The binder covered a patch of strands and loops, rich in aromatic and acidic side chains and bordered by a helix, on a bacterial Immunity protein 40 domain-containing protein. All structures and binding outcomes described here were computed, not measured.

Target sequence: MKSLLSYLDFPLEDGKPLSEINPGSDDIALTIKDVLHVLNILNKNQVAILGGEIFSEKENGKLVYAYQFWGDGQEFHCLDWYCDKTDYETQEDYVKRSYDIAKDSIKIANDVAKRLGKRCYVAIYI

Starting nanobody (VHH): EVQLVESGGGVVQPGRSLRLSCAASGFTSIRRQTHWVRQAPGKGLEWIGNIRFSGITNYNPSLKSLVTISRDDSTNTLYLQMNSLRAEDTAIYYCARRGTEGSVYFSIDTLDSWGKGTLVTVSS

Co-folded model of the target and the binder:
Amino acid sequence: MKSLLSYLDFPLEDGKPLSEINPGSDDIALTIKDVLHVLNILNKNQVAILGGEIFSEKENGKLVYAYQFWGDGQEFHCLDWYCDKTDYETQEDYVKRSYDIAKDSIKIANDVAKRLGKRCYVAIYI
Amino acid sequence: EVQLVESGGGVVQPGRSLRLSCAASGFTSIRRQTHWVRQAPGKGLEWIGNIRFSGITNYNPSLKSLVTISRDDSTNTLYLQMNSLRAEDTAIYYCARRGTEGSVYFSIDTLDSWGKGTLVTVSS
Repeated sequence: MKSLLSYLDFPLEDGKPLSEINPGSDDIALTIKDVLHVLNILNKNQVAILGGEIFSEKENGKLVYAYQFWGDGQEFHCLDWYCDKTDYETQEDYVKRSYDIAKDSIKIANDVAKRLGKRCYVAIYI
Repeated sequence: EVQLVESGGGVVQPGRSLRLSCAASGFTSIRRQTHWVRQAPGKGLEWIGNIRFSGITNYNPSLKSLVTISRDDSTNTLYLQMNSLRAEDTAIYYCARRGTEGSVYFSIDTLDSWGKGTLVTVSS
């Protein structure tokens, strides 16, 4: 499976490396604008989106999980999403469905961030 | 089909440590968010914590100092390390995953893929 970075045709200078909070990680938390652009690239390349996670930024610029910053109750632990292929769908249908779920999940996270006046970053996993 | 199988339970003395395992199969990725939950005799379900796609963990504040969740992607296995065990830690321990694919608020009721559990008894 190719890394996310191998598909990109633009710089991700606005992203935040997840190594800031998870040492050894090669993943990147992207701005909403950047992740939506990356989703379009991945969709054109027929790459399924296995899932994603939502992050935020404290005033000091430090990356933090959105659930830890936007609320500390157990009810916020599921702002992430996943999409597993079913036995009865084709790969093409799975890719399309995975894109739709990612887009909807990112919209939910962005809407929450806007209501709270917080910054929103998204890591996607392929 | 989705299967979660817990193991490592047994009888341990108070103050000791124990590591439980959860073997997962039938999922696209072991990195999918997974939860540990327990049920003491005569009590309701108690959420222990989770591990996310990133590998970062979150814990029930009342248990945070006693537990550590980890994952080994090469063996498709999750672990629950428990330290300084007390009699009140006697319970059936489960690993579980939610069934809803998109983003939702967490509730223990959204977990629909459960193992059969492994019994831990803390007794002198």

Numbering is sequential along each chain and follows no antibody scheme. Each variant was built on, and compared with, the best design so far, called the reference.

## Variant 1: G99E

With G99E in CDR3, predicted association was favored over that of the starting design. Glycine and glutamate both hydrogen-bonded to target Y82 through the backbone, so this contact did not explain the gain. The effect may have been indirect, since binder F53 and S103 added packing against target L50 and I108, respectively. The edit was kept.

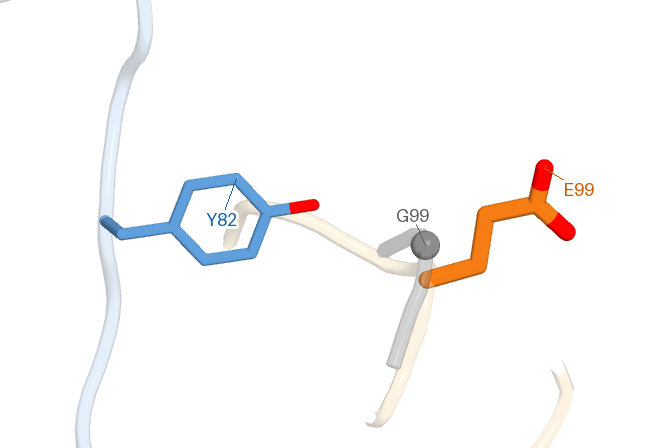
G99E beside target Y82, with the old side chain gray, the new one orange and target residues blue. The close-ups each come from a single predicted structure, whose polar contacts are dashed; some don't hold up in repeat predictions, and the text doesn't count them.

## Variant 2: E101G/Y105G

Versus the reference, E101G/Y105G was predicted to bind far more weakly. Binder E101 had paired backbones with target Y82, packed against Y82 and I101, bonded to the D84 backbone and formed a salt bridge with R97; glycine only grazed Y82. The second glycine gave up packing against target I108 and V112. Either CDR3 loss could have contributed.

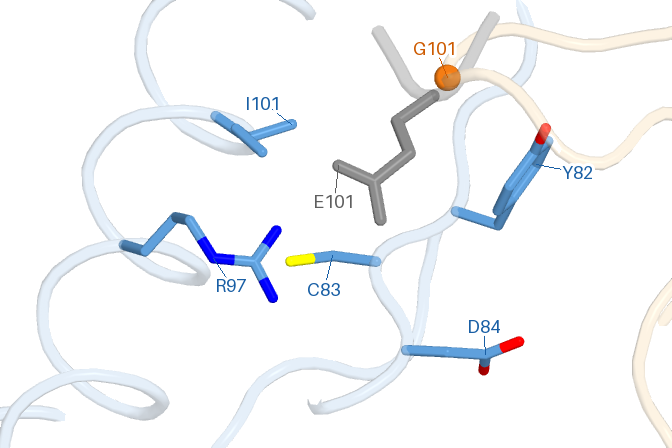
E101G with target Y82, D84, R97 and I101.

## Variant 3: R31M/V104W

R31M/V104W seemed to hurt predicted binding severely. In the reference, R31 of CDR1 lay at the fringe of the interface, and binder V104 shared a backbone hydrogen bond with target C78. The variant could not be placed reliably, leaving its contacts and the cause unknown.

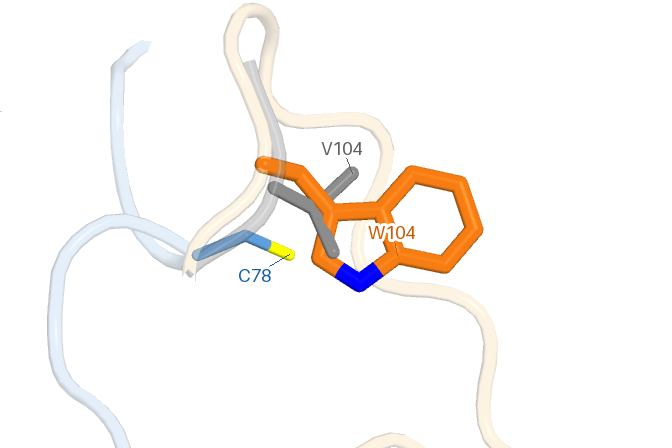
V104W near target C78.

## Variant 4: V104I/F106M

For the binder carrying V104I/F106M, modelled association was on par with the reference. Isoleucine lost the backbone bond to target C78, while methionine extended the packing at position 106 from target F76 to W70 and C78 as well. These CDR3 changes may have offset each other, and neither was kept.

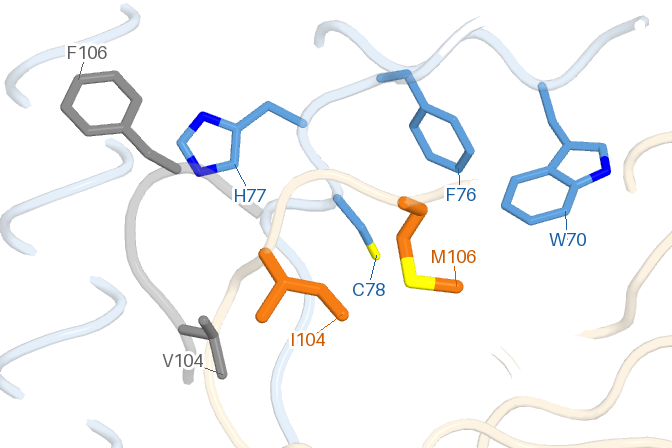
V104I/F106M with target W70, F76, H77 and C78, the old binder overlaid on the new pose.

## Variant 5: R31E

R31E was computed to be a much weaker binder than the reference. Arginine had only brushed target L50, Y125 and I126, and glutamate held no stable contact. Hydrogen bonds from binder T28 to target D84 and from binder V104 to target C78 also disappeared. Reversing a charge near an acidic surface plausibly caused repulsion, which needs no direct contact.

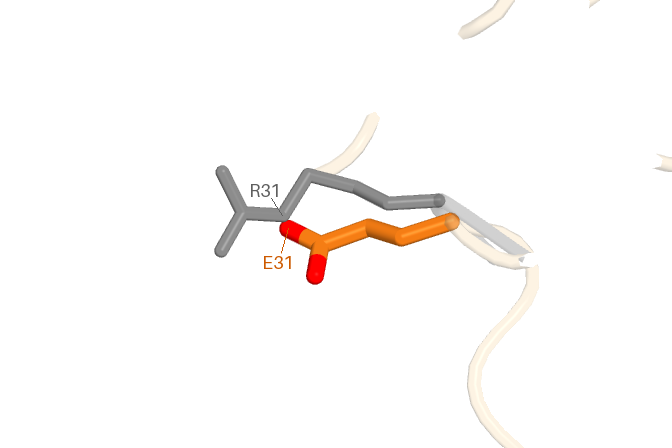
R31E, the old binder overlaid on the new pose, with no target residue near enough to draw.

## Variant 6: T100K/G102I

T100K/G102I appeared to help predicted binding. Position 100 of CDR3 skimmed target Y82 before and after, whereas I102 turned glycine's glancing contacts into packing against I101, D104 and S105 of the target helix. Burying a branched hydrophobic side chain there was the likely benefit, although G102I was not tested alone. Both edits were carried forward.

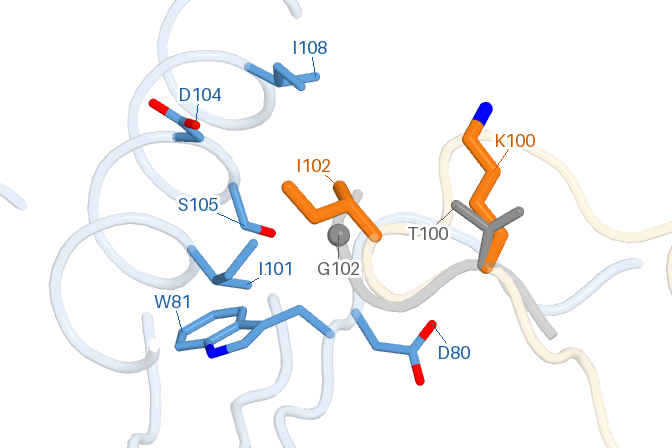
T100K/G102I with target W81, I101, D104 and S105.

## Variant 7: F53W

Predicted association with F53W in CDR2 roughly matched the reference. Tryptophan retained the packing against target L50, G51 and Y125, added E53 and Y82, and hydrogen-bonded to the W81 backbone. Binder S29 and R32 lost hydrogen bonds, however, perhaps cancelling the gain. The reference was unchanged.

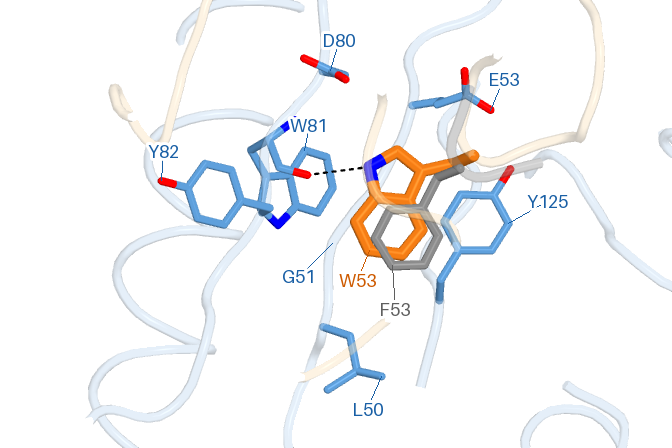
F53W among target L50, G51, E53, W81, Y82 and Y125.

## Variant 8: I102Y

Against the reference, I102Y was the weaker binder in the prediction. Tyrosine still touched target S105 but exchanged I101 and D104 for W81 and I108. The long aromatic side chain apparently fitted this part of the helix less well than compact isoleucine, which was retained.

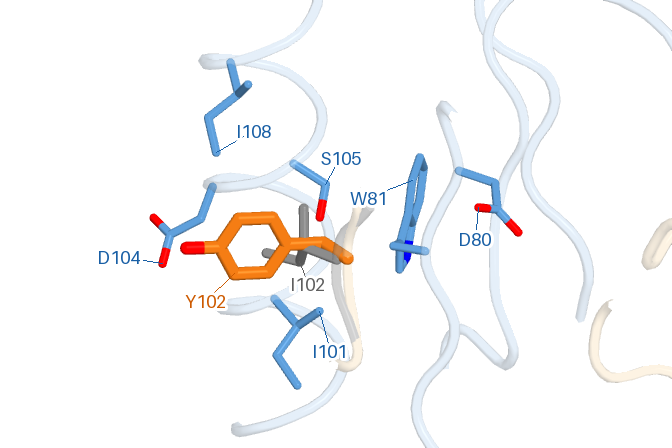
I102Y with target W81, I101, D104, S105 and I108.

## Variant 9: N58D/E101Y

N58D/E101Y appeared to damage modelled binding greatly. In CDR2, aspartate kept asparagine's hydrogen bond to target Y67 but lost the one to Q68. In CDR3, tyrosine abandoned the contacts with target Y82, R97 and I101 and merely grazed C78. This second loss looked larger, but the edits were not separated.

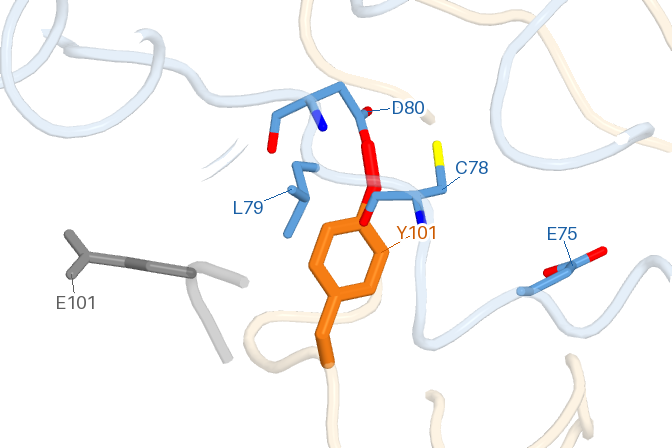
E101Y with target E75, C78, L79 and D80, the old binder overlaid on the new pose.

## Variant 10: T28N/E101K

With T28N/E101K, computed association was disfavored relative to the reference. Asparagine in CDR1 lost threonine's hydrogen bond to target D84. Lysine, which cannot form a salt bridge with target R97, left glutamate's site and lay loosely by target L79, D80, W81 and S105.

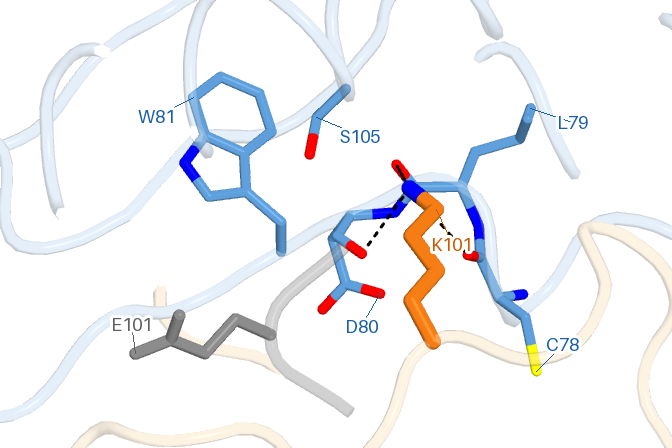
E101K with target L79, D80, W81 and S105, the old binder overlaid on the new pose.

## Variant 11: K100I

K100I was predicted to bind about as well as the reference. Both side chains made only marginal contact with target Y82, suggesting that the charge at this CDR3 position contributed little. Lysine stayed.

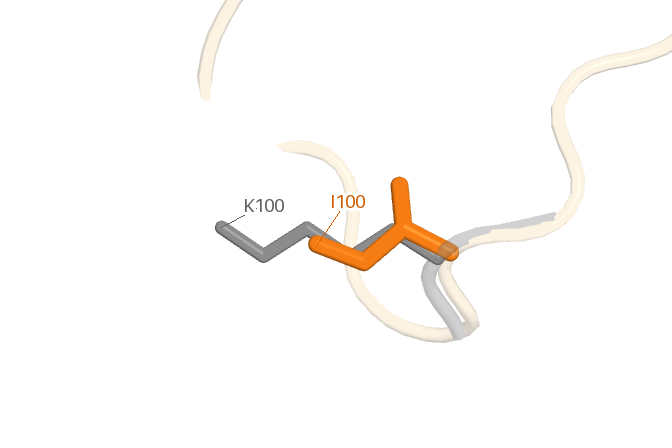
K100I, with no target residue near enough to draw.

## Variant 12: R52M/F53W

R52M/F53W seemed to improve computed binding. Arginine had formed a salt bridge with target E53 and packed against Y65 and Y67; methionine rested against E53 and Y65. Tryptophan kept the contacts with target L50 and Y125 and bonded to E53 through its own backbone, while binder I56 reached target F55. Because F53W alone had been neutral, the gain probably came from methionine or from the combination. Both edits were kept.

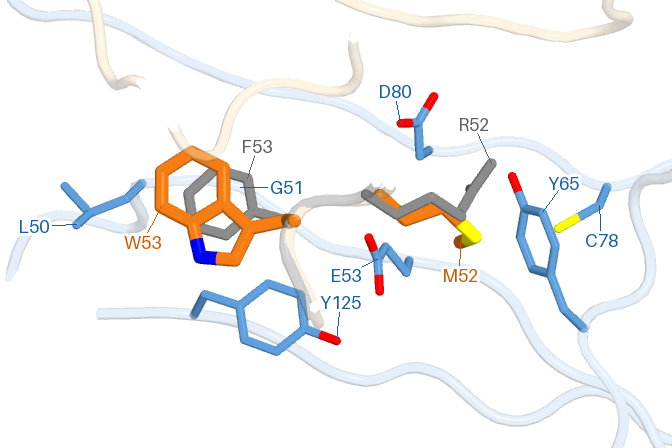
R52M/F53W with target L50, E53, Y65 and Y125.

## Variant 13: R98K/I108P

For R98K/I108P, predicted association was strongly disfavored relative to the reference. Binder R98 had formed a salt bridge with target D80, whereas binder I108 had no lasting contact. No reliable binding pose emerged. Lysine may have weakened the salt bridge, or proline may have distorted CDR3.

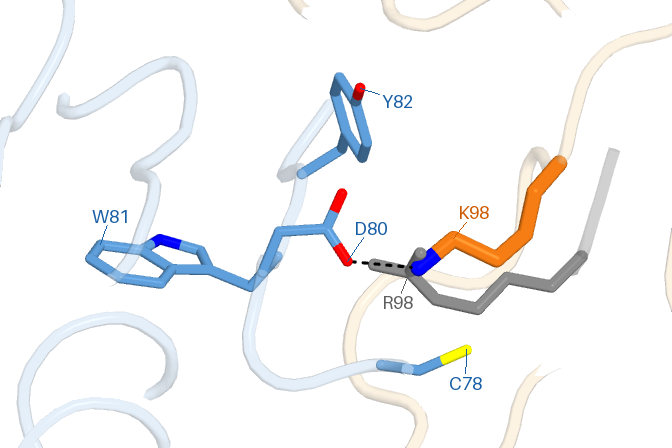
R98K with target C78, D80, W81 and Y82.

## Variant 14: R98K/E101G

R98K/E101G was modelled as a far weaker binder than the reference. Lysine touched target C78 and the D80 backbone but lacked arginine's salt bridge, and glycine lost hold of target Y82, R97 and I101. The pose shifted, and binder S54 lost its hydrogen bonds to target E53, so the disruption extended into CDR2.

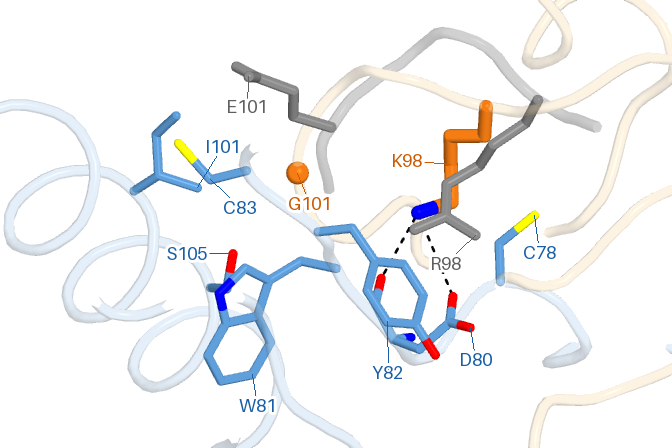
R98K/E101G with target C78, D80, Y82 and I101.

## Variant 15: E101Y/F106M

E101Y/F106M appeared to hurt predicted binding badly. Tyrosine still packed against target I101 but lost Y82 and the R97 salt bridge, and binder I102 lost much of its helix packing. Where phenylalanine had only brushed target Y67, methionine paired backbones with F76 and touched C78, evidently without compensating.

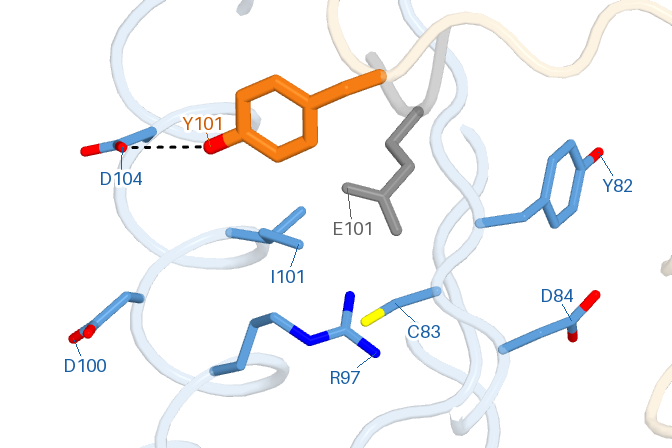
E101Y with target Y82, R97, I101 and D104.

## Variant 16: W53F/E101T

With W53F/E101T, modelled association was less favorable than for the reference. Phenylalanine preserved tryptophan's contacts with target L50, E53 and Y125. Threonine kept the backbone pairing and packing with target Y82 but reached neither R97 nor I101. This suggested that glutamate's length and charge mattered, although a contribution from W53F could not be excluded.

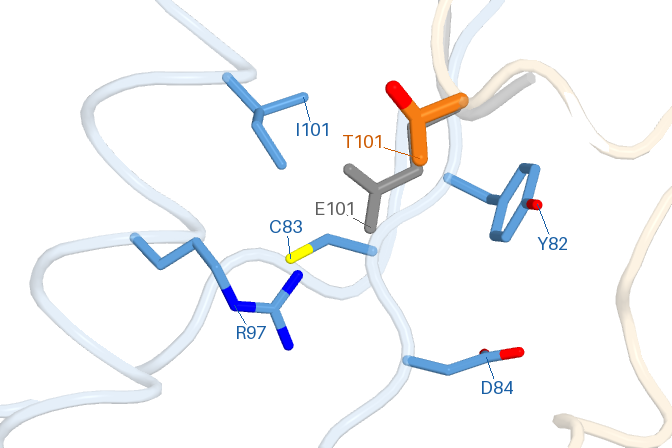
E101T with target Y82, R97 and I101.

## Variant 17: Q33L

Versus the reference, Q33L was expected to be about as good a binder. Glutamine in CDR1 had hydrogen-bonded to target D80, while leucine only skimmed C78 and D80. That bond therefore seemed dispensable, but the edit was not kept.

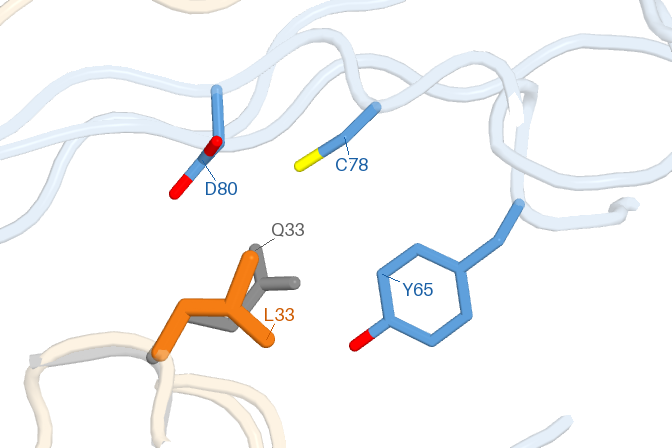
Q33L with target Y65, C78 and D80.

## The best design and the target's preferences

The best design was variant 12, which carried R52M/F53W/G99E/T100K/G102I and was predicted to bind far better than the start.

Final sequence: EVQLVESGGGVVQPGRSLRLSCAASGFTSIRRQTHWVRQAPGKGLEWIGNIMWSGITNYNPSLKSLVTISRDDSTNTLYLQMNSLRAEDTAIYYCARREKEISVYFSIDTLDSWGKGTLVTVSS

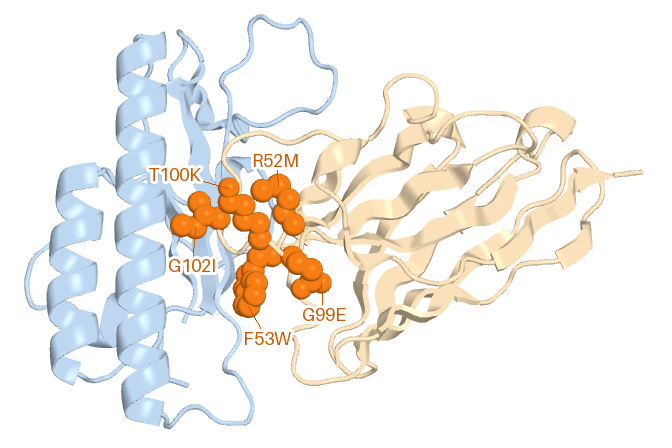
The final complex, with the target pale blue, the binder pale orange and side chains that differ from the start as orange spheres.

The predictions favored a CDR3 that paired backbones with the target strand at D80 and Y82, with binder R98 opposite target D80 and binder E101 opposite target R97. Every variant replacing either charged residue fared worse, though each also carried a second edit. Against the target helix, isoleucine at binder position 102 was preferred to tyrosine, and at 99 glutamate was preferred to glycine.

In CDR2, the favored pair was hydrophobic M52 against target E53 and Y65 and aromatic W53 against target L50 and Y125, accompanied by hydrogen bonds from binder S54 and packing from I56. In CDR1, T28 and R32 held target D84. Binder positions 33 and 100 tolerated the aliphatic replacements tried, as did 104 and 106 when edited together.

The predictions argued against an acidic residue at binder position 31, against giving up either CDR3 salt bridge, and against the combinations containing V104W, Y105G or I108P.